# Mutating a minibinder against CTC_02403

The surface this binder covered on CTC_02403, a UPF0178 protein from Clostridium tetani, was mostly helical: a patch of methionine, valine and leucines bordered by charged side chains.

Target sequence: MRILVDADACPGKHMIEKAASENNVEVIMYCDINHRLESSYSEIKYVESGFQSVDMVIVNEVKKGDIVISQDYGLAALVLGKGAYAINPKGYIYDNDNIDRLLFERHMSGKIRRSGGKTFNPRKRMEEDDKRLYENLIFLIGKAKK

Starting minibinder, 88 residues: NEEEEDEEEQERHQRLFQLLLDLAKSVVSEAFANGVTDEDEIIERFVRRALEEFGGMGPPAIVKRQIMRAIYYLELLTDQSAYALANQ

Folding the sequences together gives this model.
Amino acid sequence: MRILVDADACPGKHMIEKAASENNVEVIMYCDINHRLESSYSEIKYVESGFQSVDMVIVNEVKKGDIVISQDYGLAALVLGKGAYAINPKGYIYDNDNIDRLLFERHMSGKIRRSGGKTFNPRKRMEEDDKRLYENLIFLIGKAKK
Amino acid sequence: NEEEEDEEEQERHQRLFQLLLDLAKSVVSEAFANGVTDEDEIIERFVRRALEEFGGMGPPAIVKRQIMRAIYYLELLTDQSAYALANQ
Repeated sequence: MRILVDADACPGKHMIEKAASENNVEVIMYCDINHRLESSYSEIKYVESGFQSVDMVIVNEVKKGDIVISQDYGLAALVLGKGAYAINPKGYIYDNDNIDRLLFERHMSGKIRRSGGKTFNPRKRMEEDDKRLYENLIFLIGKAKK
Repeated sequence: NEEEEDEEEQERHQRLFQLLLDLAKSVVSEAFANGVTDEDEIIERFVRRALEEFGGMGPPAIVKRQIMRAIYYLELLTDQSAYALANQ
């Protein structure tokens, strides 16, 4: 199993790499070709977004038991449907119960893709977010390796 | 036991979901080939066909949930196809 990261809008990359390296888990960070990302641990995969979005590339490559890290509820719903795990960069785990609620709220705000989380004012990242991401990612790694 | 039943049910939902993703590819491809590029119309065609072909593969609430999840994939496919068309 691997960790797949939508890296363009993912704070807390160091927490992801810490959790992964401590458990000998591969990390692939997907990034728009116009951005530069460096890592001594993670594989960097550049995506030319004109032909495919990062979301489409991740959905096509994800396998059952993989862990996907993304802020995007739509991507999370797709990878859960393929038997992968999903968690956002603030450390909240997506599951069948909470994803259905999030999709309903996104639908009420317009098309699923169009809303992009517009119904919520995003709060600033806090130290608790890093800790939650690390701890919950360790939990998911333990589940995925079973 | 409950663990085996839960795993079998999860596998059924995953199989249904893969079928829905495959259908989404078909629906978008056919729509664009026939000059239908409006995303809302493509979504309507997908939902209608998904219910017709796969509506009996599980409890109605589960089938509807999986269809709703697959709509995001359909939207990604539609954007990709529209981009390809615009850059011919």

The binder laid its third helix across the patch, with its first helix at one edge. All structures and outcomes here were computed rather than measured.

## Step 1: Tyr73Leu and Leu76Asp

In the binder's third helix, Tyr73 lay against target Met56, Val59 and Leu78, and Leu76 against target Asp55 and Met56. With Tyr73Leu and Leu76Asp, the binder was predicted to grip worse, so the starting design remained the current lead. No reliable pose emerged. Losing a ring and placing a negative charge beside target Asp55 could both have hurt.

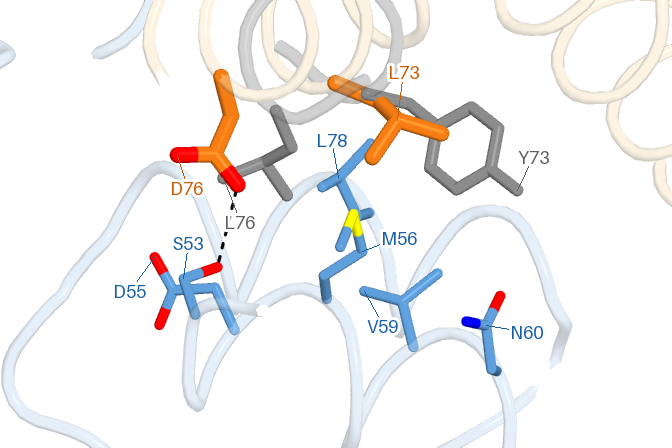
Tyr73Leu and Leu76Asp near target Asp55, Met56, Val59 and Leu78, with old side chains gray, new ones orange and target residues blue. Each close-up shows one of several predicted models, with close polar atoms joined by dashes; the description keeps to bonds found in a majority of the models.

## Step 2: Arg65His and Leu76Ile

Binder Arg65, also in helix three, formed a salt bridge with target Asp100, while Leu76 touched target Asp55 and Met56. Introducing Arg65His and Leu76Ile lowered predicted binding, and both were dropped. The binder's placement was uncertain, but histidine, shorter and mostly neutral, probably could not maintain the bridge.

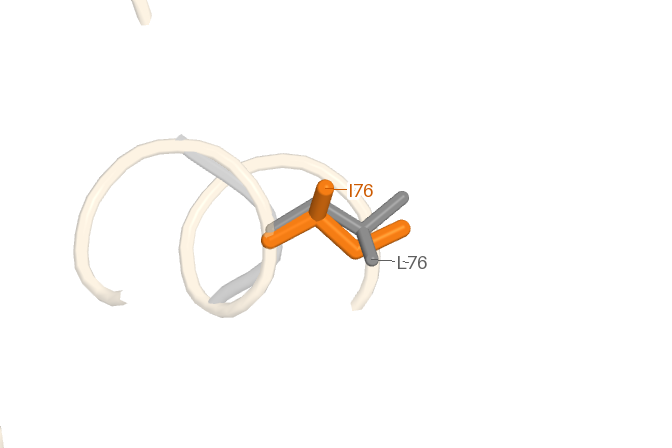
Leu76Ile, with the old binder overlaid on the new pose and no target residue close enough to draw.

## Step 3: Asp40Trp and Tyr73Asn

Asp40, in the binder's second helix, had no stable contact, whereas Tyr73 covered the hydrophobic patch. Asp40Trp with Tyr73Asn seemed to diminish modelled affinity, and the pair was discarded. No convincing complex formed, perhaps because small, polar asparagine made a poor cover for that patch.

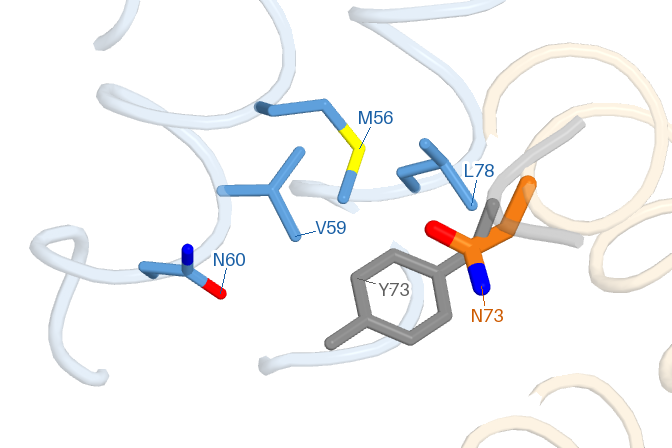
Tyr73Asn beside target Met56, Val59 and Leu78.

## Step 4: Gln14Ile and Met68Phe

Gln14, in the binder's first helix, touched target Lys82 and Gly83; Met68, in its third, had no steady partner. Here's what Gln14Ile and Met68Phe did: they raised predicted affinity greatly, making this the current lead.

Ile14 kept the old contacts and added target Lys64, while Phe68 reached target Leu103. Both plausibly buried more nonpolar surface, since even lysine offers a hydrocarbon stem, but neither was tested alone.

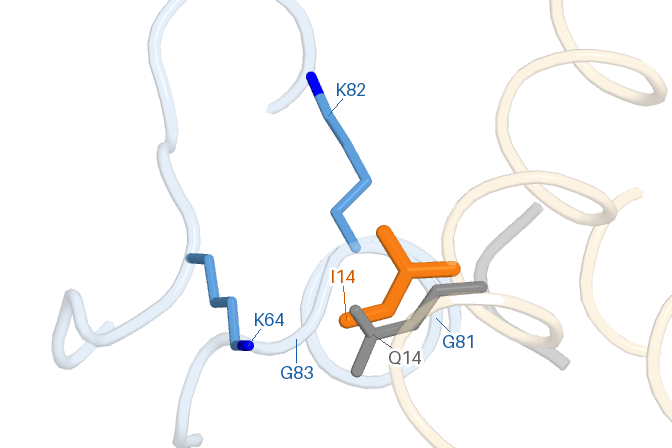
Gln14Ile among target Lys64, Lys82 and Gly83.

## Step 5: Asn1His and Asp79Ala

Neither Asn1, at the binder's tip, nor Asp79, in helix three, held on to the target. With Asn1His and Asp79Ala, the predicted grip was about the same, and the current lead stayed. The replacements found no partners either, which probably explained the indifference.

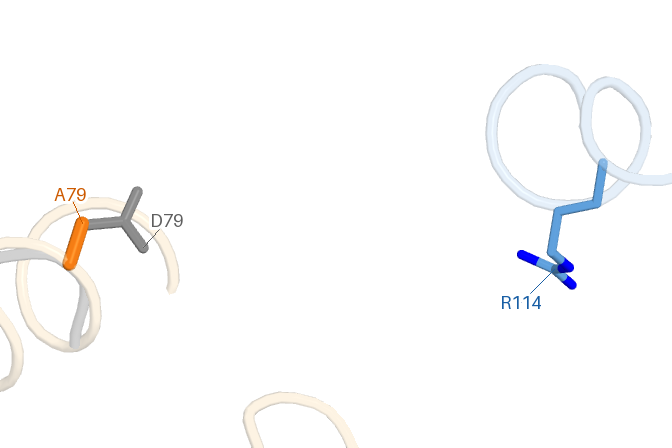
Asp79Ala with target Arg114.

## Step 6: Phe17Asn and Tyr83Thr

Binder Phe17, in helix one, rested on target Leu78, Gly81 and Lys82; Tyr83, late in helix three, met target Gly50. Introducing Phe17Asn and Tyr83Thr lowered computed binding sharply, and neither was kept. There was no dependable pose. Glycines leave room for rings to lie close against the backbone, and the smaller replacements probably left that room empty.

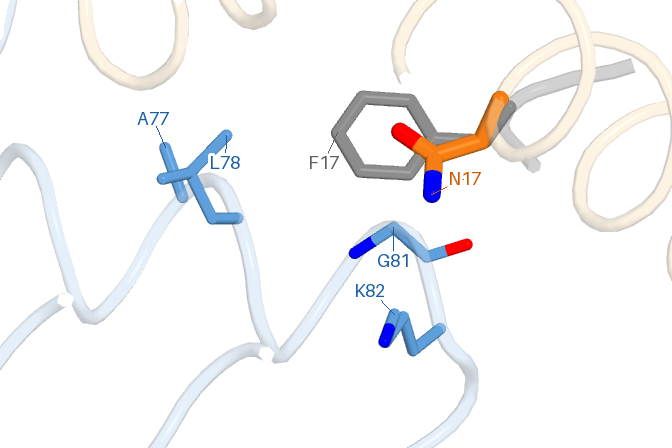
Phe17Asn near target Leu78, Gly81 and Lys82.

## Step 7: Ile14Glu and Tyr72Gln

Binder Ile14 touched target Lys64, Lys82 and Gly83. Tyr72, in helix three, hydrogen-bonded to target Asp55 and Asp72 and nestled against Gly74, Leu75 and Leu78. Ile14Glu with Tyr72Gln seemed to diminish predicted affinity greatly, so the current lead stood.

Glu14 gained a salt bridge to target Lys64, and Gln72 a hydrogen bond to target Arg106. However, both bonds to the aspartates vanished, and binder Phe68 left target Leu103. The new polar links apparently could not replace a well-seated tyrosine.

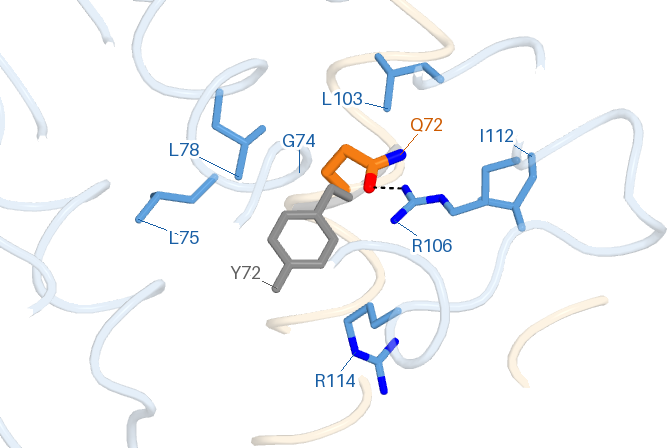
Tyr72Gln among target Gly74, Leu75, Leu78 and Arg106.

## Step 8: Phe17Lys and Tyr83Asn

Binder Phe17 covered target Leu78, Gly81 and Lys82, and Tyr83 covered target Gly50. Changing them to lysine and asparagine lowered predicted affinity steeply, and the variant was set aside. No clear pose emerged. As in step 6, both rings were gone, suggesting that their loss mattered more than the choice of polar replacement.

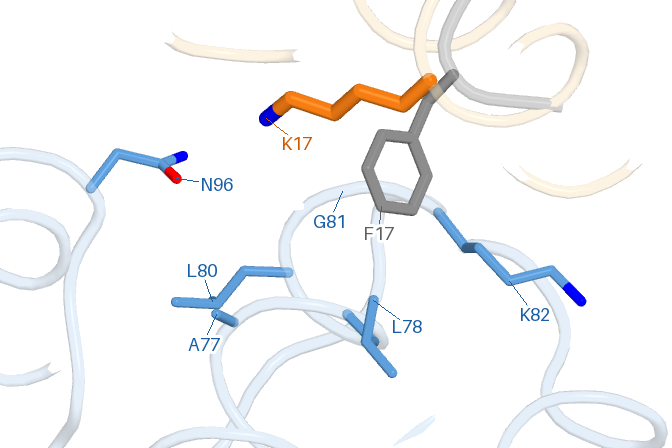
Phe17Lys beside target Leu78, Gly81 and Lys82.

## Step 9: Ile14Gln, Phe68Arg and Gln80Glu

Binder Ile14 met target Lys64, Lys82 and Gly83, and Phe68 met target Leu103. Gln80, in helix three, only grazed target Phe51, Gln52 and Met56. With Ile14Gln, Phe68Arg and Gln80Glu, the binder was predicted to grip far worse, leaving the current lead in place. It could not be positioned reliably. Removing both hydrophobic residues gained in step 4 was a plausible cause.

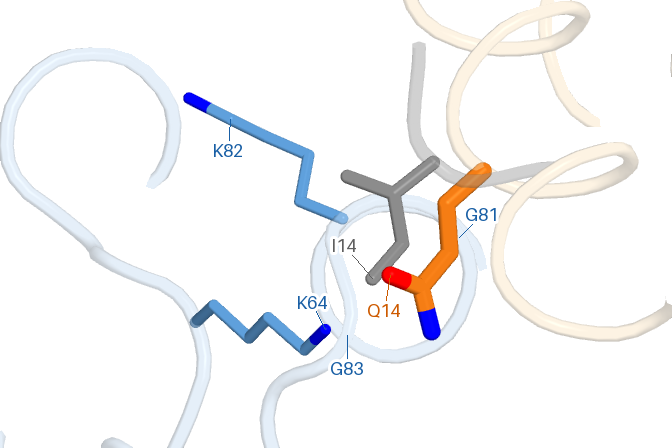
Ile14Gln near target Lys64, Lys82 and Gly83.

## Step 10: Phe68Met, Gln80Glu and Ala82Arg

Binder Phe68 leaned on target Leu103, Gln80 skimmed the surface around target Gln52, and nearby Ala82 had no lasting contact. Introducing Phe68Met, Gln80Glu and Ala82Arg raised predicted binding, and all three entered the current lead.

Met68 touched target His107, while Glu80 hydrogen-bonded to target Gln52 and pressed against Met56. Arg82 found no partner. The closer fit at position 80 may have helped, though its share was not isolated.

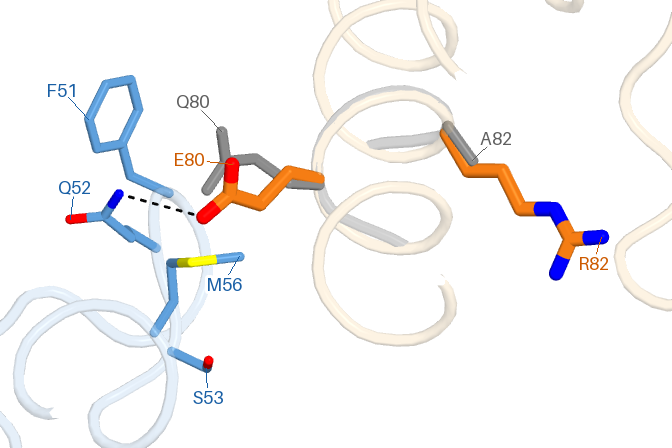
Gln80Glu and Ala82Arg with target Phe51, Gln52 and Met56.

## Step 11: Gln10Glu, Asp40Glu and Thr78Ile

Binder Gln10, in helix one, brushed target Gly83, and Asp40 brushed target Arg113; Thr78, in helix three, lacked a partner. Gln10Glu, Asp40Glu and Thr78Ile seemed to leave modelled affinity intact and were not retained. None made steady contact, and shifts elsewhere, including the loss of binder Glu80's hydrogen bond, apparently mattered little overall.

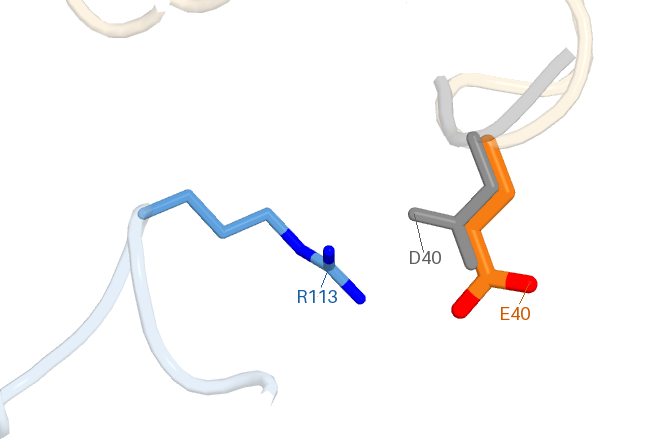
Asp40Glu near target Arg113.

## Step 12: Leu74Val and Glu80Gln

Binder Leu74, in helix three, had no regular target contact, while Glu80 engaged target Gln52 and Met56. Here's what Leu74Val and Glu80Gln did: they raised computed affinity, and both were carried forward.

Val74 gained no contact, and Gln80 returned to a glancing touch without the hydrogen bond. The contacts did not explain the gain, but they suggested that this bond was dispensable.

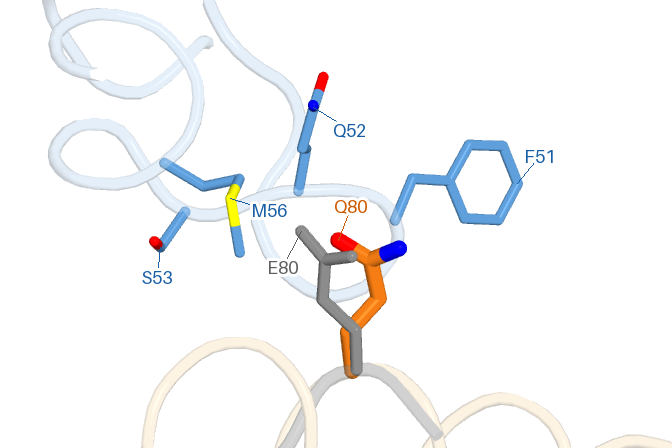
Glu80Gln beside target Phe51, Gln52 and Met56.

## Step 13: Gln66Tyr and Met68Phe

Binder Gln66, in helix three, had no steady partner, and Met68 now only grazed target Leu103. With Gln66Tyr and Met68Phe, the predicted grip was slightly better, and this became the current lead. Phe68 settled against target Leu103 and Phe104, while Tyr66 stayed unengaged. The ring's extra packing may have supplied the small gain, though the mutations came together.

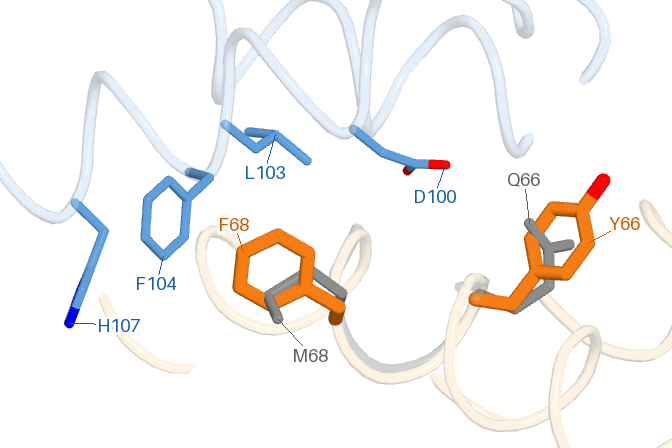
Met68Phe and Gln66Tyr with target Asp100, Leu103, Phe104 and His107.

## Step 14: Asn1His and Ser81Ala

Neither binder Asn1 nor Ser81, in helix three, touched the target consistently. Introducing Asn1His and Ser81Ala left predicted binding about the same, and neither was adopted. Both replacements remained unengaged. Elsewhere, binder Glu7 gained a salt bridge to target Lys146 as binder Glu75 lost one to target Arg106, possibly an even trade.

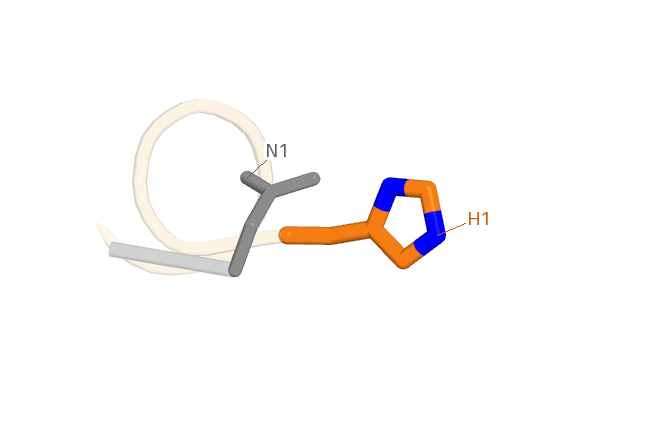
Asn1His, with no target residue near enough to draw.

## What the predictions favored

The best design came from step 13 and was predicted to bind far better than the start. It carried Gln14Ile, Gln66Tyr, Met68Phe, Leu74Val and Ala82Arg.

Final sequence: NEEEEDEEEQERHIRLFQLLLDLAKSVVSEAFANGVTDEDEIIERFVRRALEEFGGMGPPAIVKRYIFRAIYYVELLTDQSRYALANQ

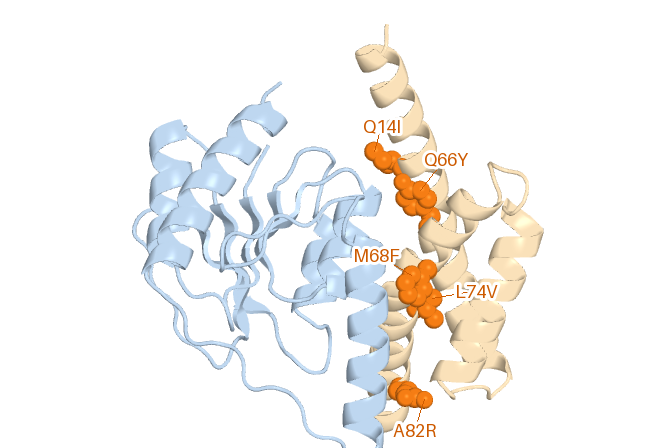
The final complex, with the target pale blue, the binder pale orange and side chains that differ from the start as orange spheres.

The predictions favored an aromatic and hydrophobic center: binder Phe17, Tyr72 and Tyr73 around target Leu78, binder Leu76 and Leu77 on target Met56, and binder Tyr83 on the target's Gly50 loop. Polar contacts completed it, with binder Tyr72 bonding to target Asp55 and Asp72, and binder Arg65 and Arg69 pairing with target Asp100.

At the edges, the stronger predictions had isoleucine at binder position 14 and phenylalanine or methionine at 68, while position 80 accepted glutamine or glutamate. They disfavored variants that swapped the central rings for smaller or polar side chains, put charges at 14, 68 or 76, or replaced Arg65 and Leu76 together. Because every step combined mutations, each single-position preference remained an inference.